The target is a DUF7265 domain-containing protein from Ermolyevavirinae.

Target sequence: MAYQIFSSDKKGIGEIIELPISPEYAHCFAGVRYFDSNDAQIIPSAGSVNIMAKHLTNNNYDEVVNADLDATEAGAEAEWGGNVTAVKVTPSSLAGTDLATYQLVVVQNLS

Starting nanobody, numbered sequentially along the chain: EVQLVESGGGLVQPGRSLTLSCAASGFTVDEYVMGWYRQAPGKQRELVAAIAFSFTLYADSVKGRFTISRDNAKNSIYLQMNSLRPEDTALYYCAIVLRSGIYTLDASDMDYWGQGTQVTVSS

Backbone model:
Amino acid sequence: MAYQIFSSDKKGIGEIIELPISPEYAHCFAGVRYFDSNDAQIIPSAGSVNIMAKHLTNNNYDEVVNADLDATEAGAEAEWGGNVTAVKVTPSSLAGTDLATYQLVVVQNLS
Amino acid sequence: EVQLVESGGGLVQPGRSLTLSCAASGFTVDEYVMGWYRQAPGKQRELVAAIAFSFTLYADSVKGRFTISRDNAKNSIYLQMNSLRPEDTALYYCAIVLRSGIYTLDASDMDYWGQGTQVTVSS
């Protein structure tokens, strides 16, 4: 069993994360982590992120399974299948005491 | 300084349970990918279970029987091993990846290892 872990750079809470991925992965899962200005992990008081996947056969982003992740819900996950070349995370109305950055984490199963 | 200290191993009968603990220092356990690995005599070190952010991952041979968990207050991860079988006999290691970016859960990608704790399942 082979897994690949993919952590994006941290971005400001108004910035889009775009992360290239390899299309041969059959099962991919994603979650989002949020941080204060001291890089300590926190749970925001409001907001969400939307996760979309770019399909190998076209240039359009489409929503993944469970694409809208509530930022106030710890452990929320999105997922997609194979033939995806990139993932885009769009934050919406993220808020929290000293909330500064967020990060995409992707877990991929090669078969 | 990064340290990982495993405990909880022992000799148990088939069908019984054990809980392994890995106490971490030098980092917080929710920051990085951590996992449990095992090495049976004459075998390569193999992934048993891992916890990555909110995700838990298991080898097929232990799925449904073992549960990995994290306690941030104690800065520790655990492996609950139920329905133990003789083939679960191995030296069990806690390990961590201290990098961001792209990596696998293969043993060769781990940055630090604990000393290991022996689990022996025998009648």
């Amino acid at each position: 069993m082979a897994y690949q872990i993919f952590s994006s750079d941290k971005k400001g809470i108004g910035e889009i994360i775009e992360l290239p991925i390899s299309p041969e992965y059959a099962h991919c899962f994603a979650g989002v982590r949020y941080f204060d200005s001291n890089d300590a992990q926190i749970i925001p008081s409001a907001g969400s992120v939307n996760i979309m996947a770019k399909h190998l056969t076209n240039n359009n982003y489409d929503e993944v399974v469970n694409a809208d992740l509530d930022a106030t819900e710890a452990g929320a996950e999105a997922e997609w299948g194979g033939n995806v070349t990139a993932v885009k995370v769009t934050p919406s109305s993220l808020a929290g005491t000293d909330l500064a950055t967020y990060q995409l984490v992707v877990v991929q199963n090669l078969s | 300084e990064v340290q990982l200290v495993e405990s909880g191993g022992g000799l148990v009968q088939p069908g019984r349970s054990l809980t392994l603990s890995c106490a971490a220092s030098g980092f917080t356990v929710d920051e990085y990918v951590m996992g449990w690995y095992r090495q049976a005599p004459g075998k390569q070190r193999e992934l048993v279970a891992a916890i990555a952010f909110s995700f838990t991952l298991y080898a097929d041979s232990v799925k449904g029987r073992f549960t990995i968990s994290r306690d941030n207050a104690k800065n520790s991860i655990y492996l609950q091993m139920n329905s133990l079988r003789p083939e679960d006999t191995a030296l069990y290691y806690c390990a961590i990846v201290l990098r961001s970016g792209i990596y696998t859960l293969d043993a060769s990608d781990m940055d630090y290892w604990g000393q290991g704790t022996q689990v022996t399942v025998s009648s």

All structures here, and all verdicts on whether a mutation helps, harms or preserves binding, are computed rather than measured.

What does Ser54Ile do in the binder's CDR2 loop, where serine rests against the target's Gly75? It is expected to enhance affinity greatly, and the variant becomes the baseline. Isoleucine reaches the target's Gly31 as well as Gly75, probably covering backbone that these glycines leave exposed. Elsewhere, binder Tyr58 gains a backbone hydrogen bond to target Tyr3, while binder Glu31 loses one to target Arg33.

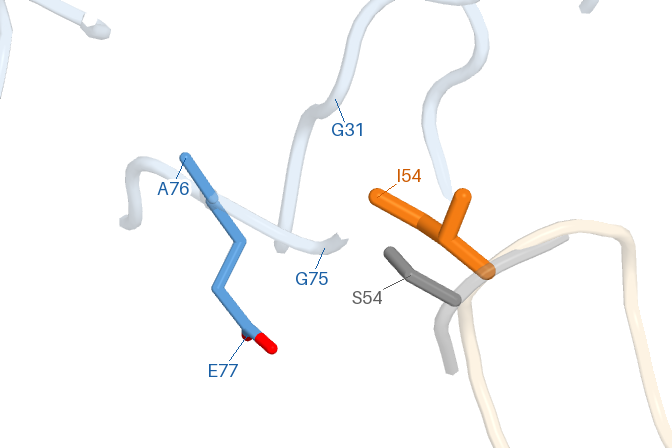
Ser54Ile near Gly31, Gly75, Ala76 and Glu77, with the old side chain in gray, the new one in orange and target residues in blue. Dashes in these pictures mark polar contacts in a single prediction; only those that persist from model to model count as bonds in the text.

How does Gly101Tyr fare in CDR3, where glycine pairs backbone to backbone with the target's Ser7? A large drop in affinity is expected. Tyrosine loses that hydrogen bond and only grazes target Ile5, Phe6 and Ser7. Its long, rigid side chain may keep the loop from lying along this strand.

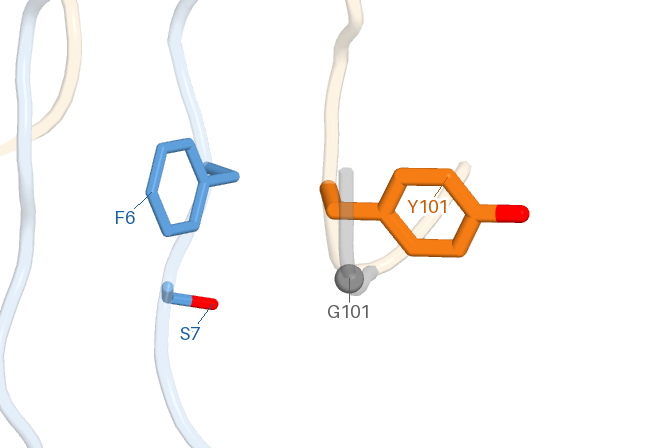
Gly101Tyr beside the target's Phe6 and Ser7.

What comes of Ala52Gly, at a CDR2 alanine that just brushes the target's Ile5 and Val107? This mutation is expected to reduce affinity. Glycine makes no lasting contact, and its neighbors rearrange: binder Phe55, for example, leaves target Ala30 and Glu77 and picks up Ile5. Removing the methyl group may leave a gap or loosen the loop.

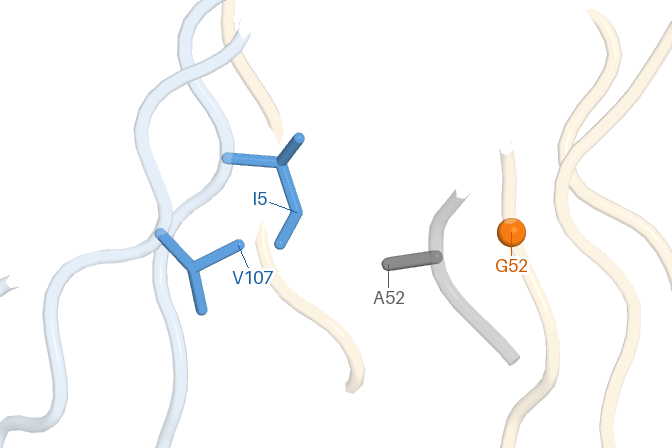
Ala52Gly with the target's Ile5 and Val107.

What about Ala52Val + Gly101His + Ile102Tyr? In the baseline, Ala52 skims target Ile5 and Val107, Gly101 bonds to target Ser7, and Ile102 lies against target Gln4 and Phe6. The combination is expected to enhance affinity, and all three mutations join the baseline.

Valine now presses on target Ile5, and tyrosine keeps the contact with Phe6. Histidine preserves the backbone pairing with Ser7 and adds a hydrogen bond to target Asp9, so position 101 can hold a ring after all. Fuller nonpolar packing and a polar partner for the aspartate could both help, but this trial cannot divide the credit.

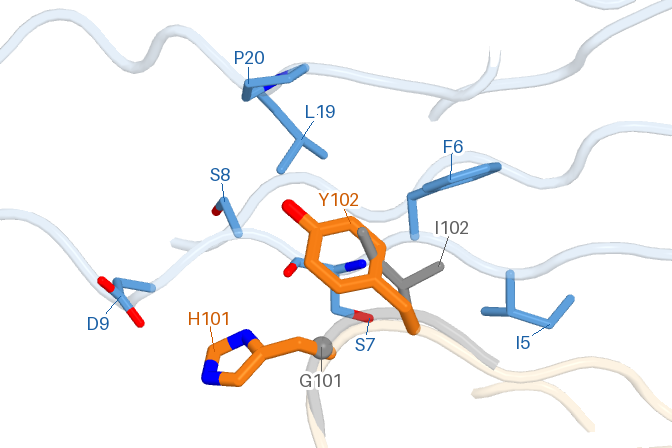
Gly101His + Ile102Tyr with the target's Ile5 through Asp9, Leu19 and Pro20.

How does Leu57Tyr affect a CDR2 position that sits on the target's Tyr3 and Val107? Affinity is expected to fall. Tyrosine touches the same partners, but nearby binder Phe55 loses target Val105, while binder Ile54 picks up target Gly75. Leucine may simply fit this nonpolar patch better than a longer ring with a polar tip.

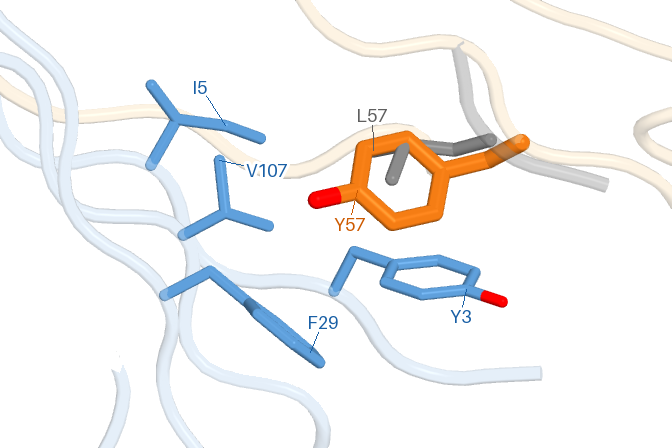
Leu57Tyr among the target's Tyr3, Ile5, Phe29 and Val107.

What happens with Phe53Tyr, which adds a hydroxyl to the CDR2 ring lying against the target's Arg33 and Val105? Predicted affinity is about the same, so the baseline keeps phenylalanine. Tyrosine holds both contacts, suggesting that the shared ring does the work and the hydroxyl is tolerated.

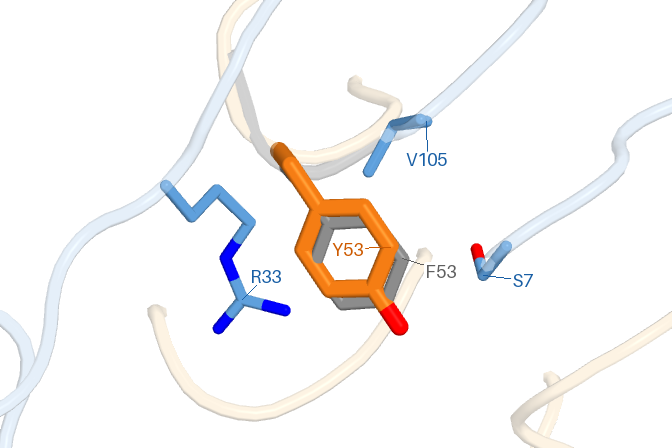
Phe53Tyr with the target's Ser7, Arg33 and Val105.

And Phe55Ser, at the CDR2 ring that spans the target's Phe29, Ala30, Glu77, Val105 and Val107? It is expected to reduce affinity sharply. The variant cannot be placed reliably on the target, so its contacts are unknown. A small polar side chain presumably leaves much of this largely nonpolar patch uncovered.

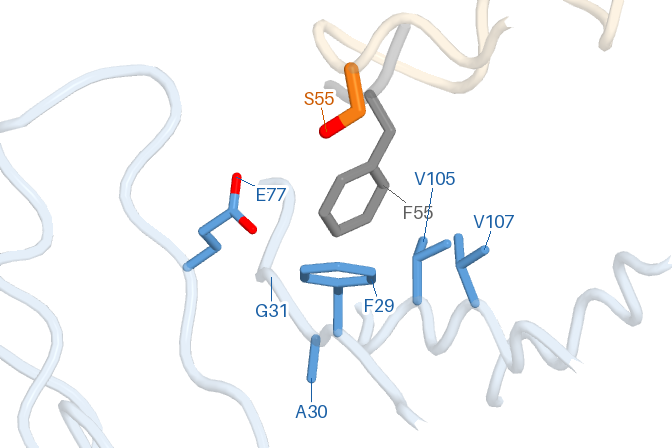
Phe55Ser, laid onto the baseline's pose, with target residues including Phe29, Ala30, Glu77 and Val107.

Where does Val52Ile + Ser100Arg + Leu105Phe lead? Binder Val52 touches target Ile5, while in CDR3 Ser100 grazes target Ser7, and Leu105 rests on target Tyr3 and Ile5 and pairs with Tyr3's backbone. The trio is expected to reduce affinity greatly.

The binder shifts on the target. Isoleucine still meets Ile5, arginine only skims it, and phenylalanine retains just the packing against Tyr3. Backbone pairing disappears at binder positions 101 and 105, as though the added bulk pries CDR3 from the strand, although no single mutation can be blamed from this trial.

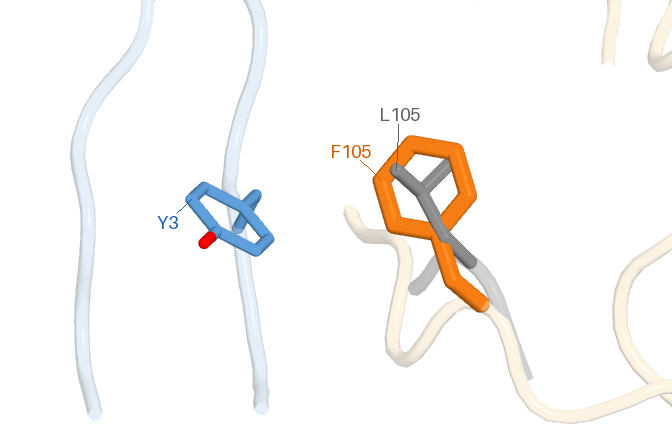
Leu105Phe beside the target's Tyr3, with the old binder laid onto the new pose.

What is the effect of Asp30Ser + His101Ala + Asp106Leu? The binder's Asp30 in CDR1 and Asp106 in CDR3 lightly touch target Arg33 and Met1, respectively, and its His101 bonds to target Ser7 and Asp9. Lower affinity is expected. Serine brushes target Gln41, leucine finds no steady partner, and alanine keeps the backbone bond to Ser7 but cannot bond to Asp9. That missing bond is a plausible cause, though it is not tested alone.

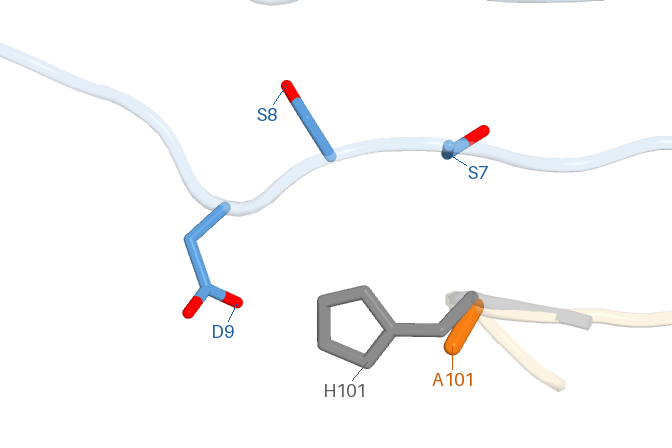
His101Ala near the target's Ser7, Ser8 and Asp9.

How about Phe53Tyr + Arg99Asn + Leu105Ile? Binder Phe53 contacts target Arg33 and Val105, Arg99 in CDR3 has no regular partner, and binder Leu105 engages target Tyr3 and Ile5. Predicted affinity drops steeply. Tyrosine keeps its contacts and asparagine makes none, but isoleucine loses both Ile5 and the backbone bond, merely resting on Tyr3. Since Phe53Tyr alone is neutral, suspicion falls on isoleucine's branching close to the backbone, though Arg99Asn may contribute.

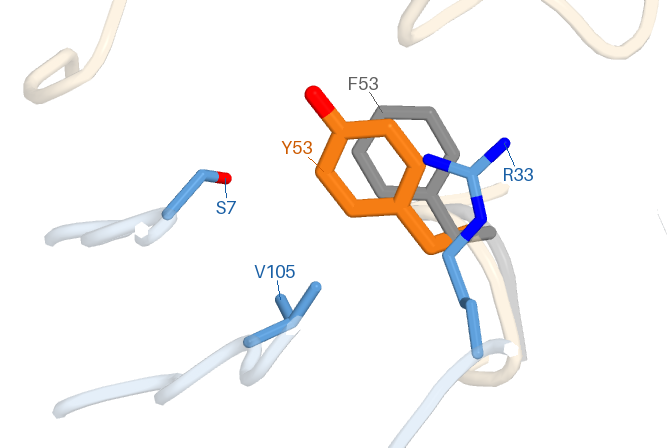
Phe53Tyr, from this combination, with the target's Ser7, Arg33 and Val105.

What does Leu105Phe do by itself, replacing the leucine on the target's Tyr3 and Ile5? It is expected to reduce affinity substantially. The ring touches both residues, but the backbone bond to Tyr3 is gone, as is the contact between Tyr3 and the binder's framework residue Leu47. This spot seems to need leucine's shape as well as its nonpolar character.

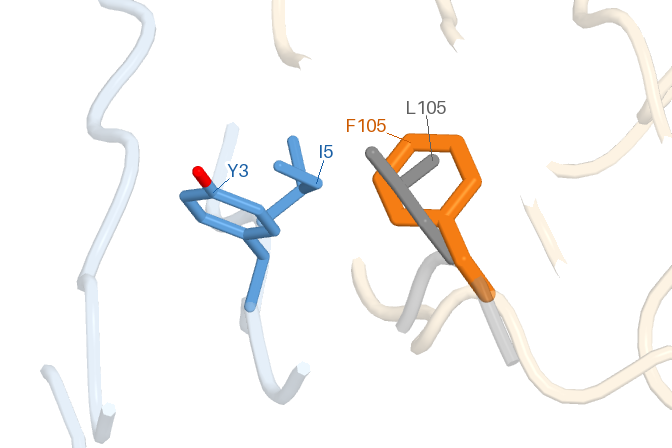
Leu105Phe with the target's Tyr3 and Ile5.

What follows from Phe53Tyr + Leu57Tyr + Leu105Ala? The original residues cover, in order, the target's Arg33 and Val105, its Tyr3 and Val107, and its Tyr3 and Ile5. A large loss of affinity is expected, and no trustworthy arrangement of the complex emerges. Leu57Tyr is already unfavorable alone, and shortening binder Leu105 probably removes further support around target Tyr3.

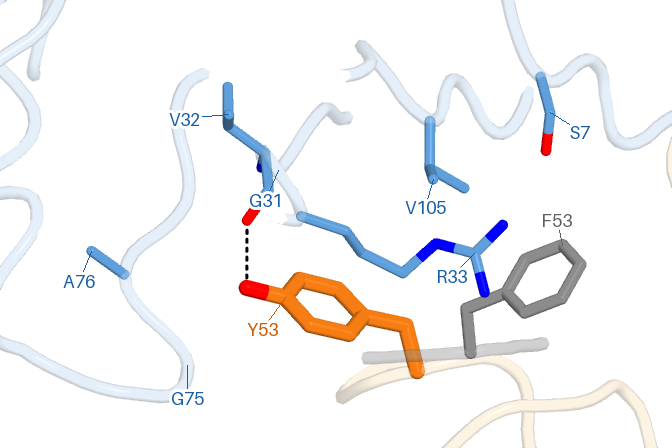
Phe53Tyr with target residues including Gly31, Val32, Arg33 and Val105.

How does Tyr102Lys play out, at the CDR3 ring that leans on the target's Phe6? It is expected to leave affinity roughly unchanged and is not carried forward. Lysine also lies against Phe6 and adds a hydrogen bond to target Ser22. Its long hydrocarbon stem may stand in for the ring.

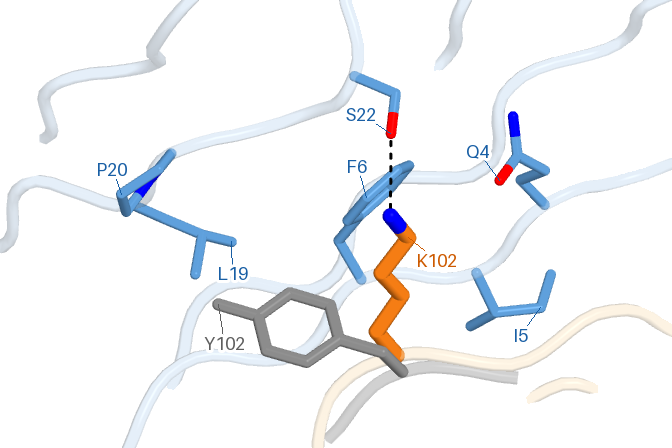
Tyr102Lys with target residues including Gln4, Phe6 and Ser22.

What happens with Val33Ala, at a CDR1 residue that makes no consistent contact with the target? The mutation is expected to enhance affinity, and it enters the baseline.

Alanine has no steady contact either, but other residues adjust. Binder Phe53 gains target Gly31 and Val32, and binder Asp30 forms a backbone hydrogen bond to target Gln41. Meanwhile, binder Ile54 leaves target Gly31, binder Phe55 leaves target Val105, and binder Leu105 loses its backbone pairing with target Tyr3. These exchanges do not clearly explain the gain; perhaps the smaller residue lets the loops settle more comfortably.

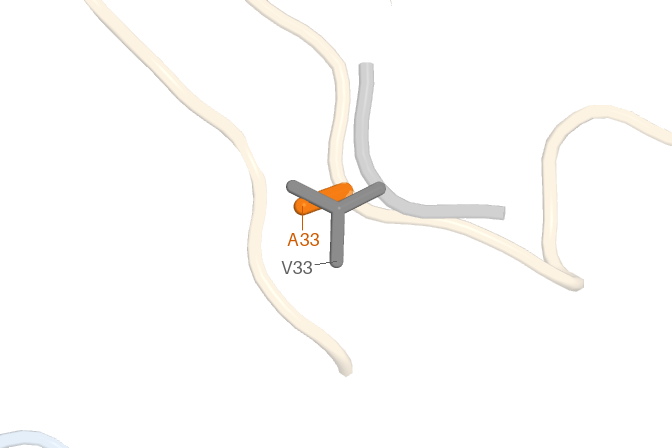
Val33Ala in the binder, with no target residue close enough to draw.

What does Phe55Tyr do to the ring now resting on the target's Phe29, Ala30, Glu77 and Val107? Affinity is expected to fall sharply. Tyrosine retains those contacts and even hydrogen bonds to the backbone of target Ala30 and Gly31, but binder Tyr58 loses its bond to target Tyr3. The new bonds may not repay the cost of stripping water from the hydroxyl and making room for it.

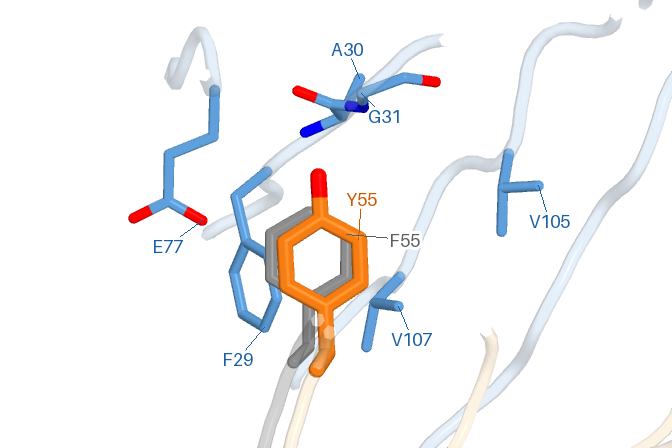
Phe55Tyr among the target's Phe29, Ala30, Gly31, Glu77, Val105 and Val107.

How does Ile54Pro fare, where isoleucine touches the target's Gly75? It is expected to reduce affinity. Proline sits on target Gly31 instead. Next door, binder Phe53 gives up target Gly31, Val32 and Val105 while gaining Gln41 and a backbone bond to Arg33. Proline's constrained backbone probably reshapes CDR2 at the expense of that ring's fit.

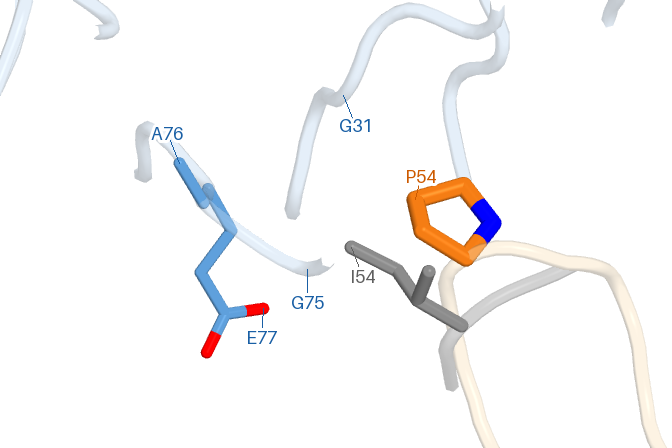
Ile54Pro near the target's Gly31, Gly75, Ala76 and Glu77.

What about Glu31Gln, at a CDR1 glutamate in glancing contact with the target's Arg33? Weaker binding is predicted. Glutamine touches the arginine just as lightly, and binder Asp106 loses target Met1. The local contacts explain little, but opposite charges attract without close packing, and the neutral amide may forfeit that pull.

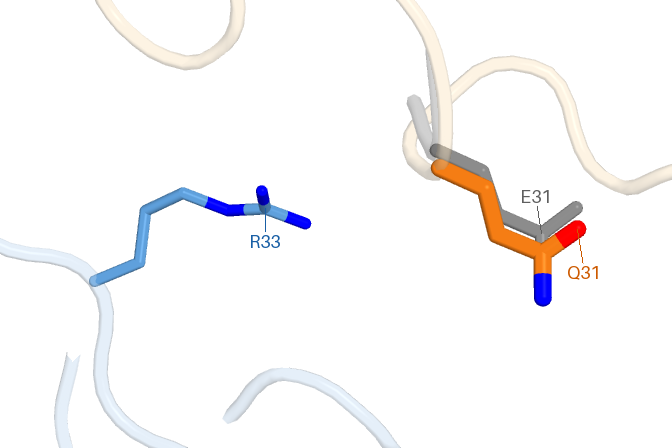
Glu31Gln beside the target's Arg33.

How does Phe55Leu compare, putting a branched side chain where the ring meets the target's Phe29, Ala30, Glu77 and Val107? It is expected to reduce affinity greatly. Leucine picks up target Val105 but loses Phe29, and binder Phe53 slips off target Gly31 and Val32. Being nonpolar seems insufficient here without phenylalanine's reach and flat face.

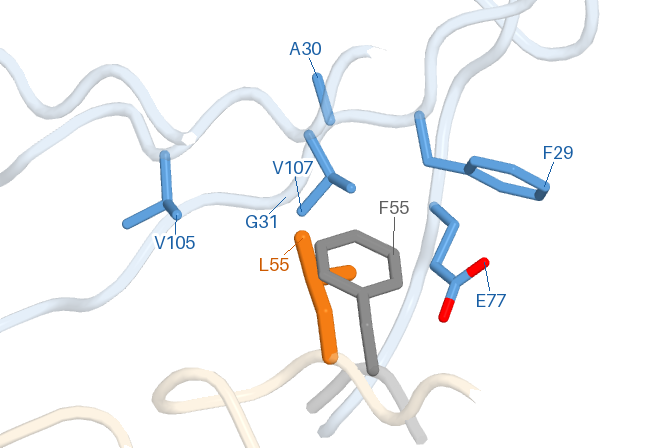
Phe55Leu with target residues including Phe29, Ala30, Val105 and Val107.

What comes of Tyr58Trp, at a CDR2 residue whose backbone hydrogen bonds to the target's Tyr3? Predicted affinity holds about steady, and tyrosine stays. Tryptophan makes the same bond, which fits an interaction that depends little on the side chain.

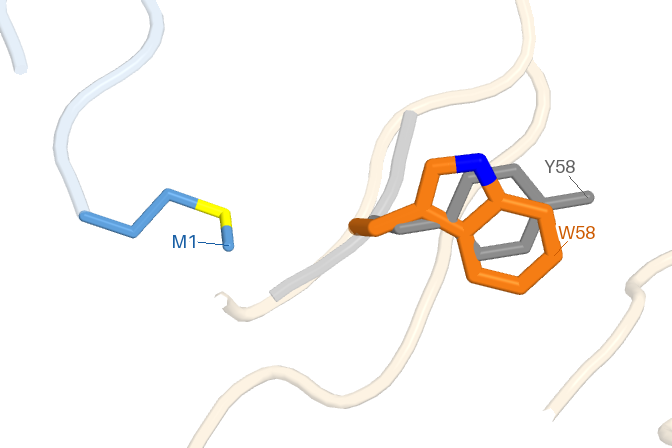
Tyr58Trp near the target's Met1.

The best design overall is the baseline carrying Val33Ala + Ala52Val + Ser54Ile + Gly101His + Ile102Tyr. Its modelled interface is confident, and it is expected to bind far more strongly than the starting nanobody.

Its sequence: EVQLVESGGGLVQPGRSLTLSCAASGFTVDEYAMGWYRQAPGKQRELVAAIVFIFTLYADSVKGRFTISRDNAKNSIYLQMNSLRPEDTALYYCAIVLRSHYYTLDASDMDYWGQGTQVTVSS

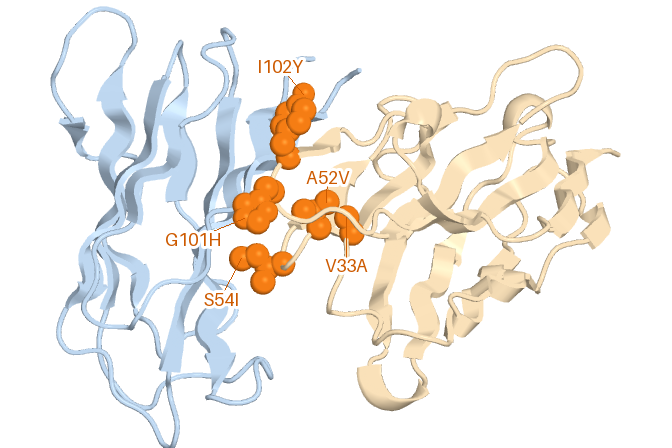
The whole final complex, with the target in pale blue, the binder in pale orange and side chains that differ from the start as orange spheres.

What does this target want from a binder? The predictions favor a nonpolar CDR2 fitted to the face of its strands. Binder Phe55 is especially demanding, covering target Phe29, Ala30, Glu77 and Val107, and serine, leucine and tyrosine all fare far worse there. Around it, the preferred binder has isoleucine at 54, leucine at 57 and either phenylalanine or tyrosine at 53. Valine at 52 meets target Ile5, though its support comes only from a combination.

In CDR3, the predictions favor a backbone that pairs with the target's Ile5 and Ser7 through binder Tyr103 and His101, with the histidine also reaching target Asp9. They also favor leucine at 105 against target Tyr3, since every variant replacing it does far worse. In CDR1, they prefer a small alanine at 33 and a negative charge at 31, near target Arg33.

Binder positions 58 and 102 allow some freedom, accepting tryptophan and lysine, respectively. The predictions argue against glycine at 52, proline at 54 and tyrosine at 57 or 101, and against trading the fit of Phe55 for extra hydrogen bonds.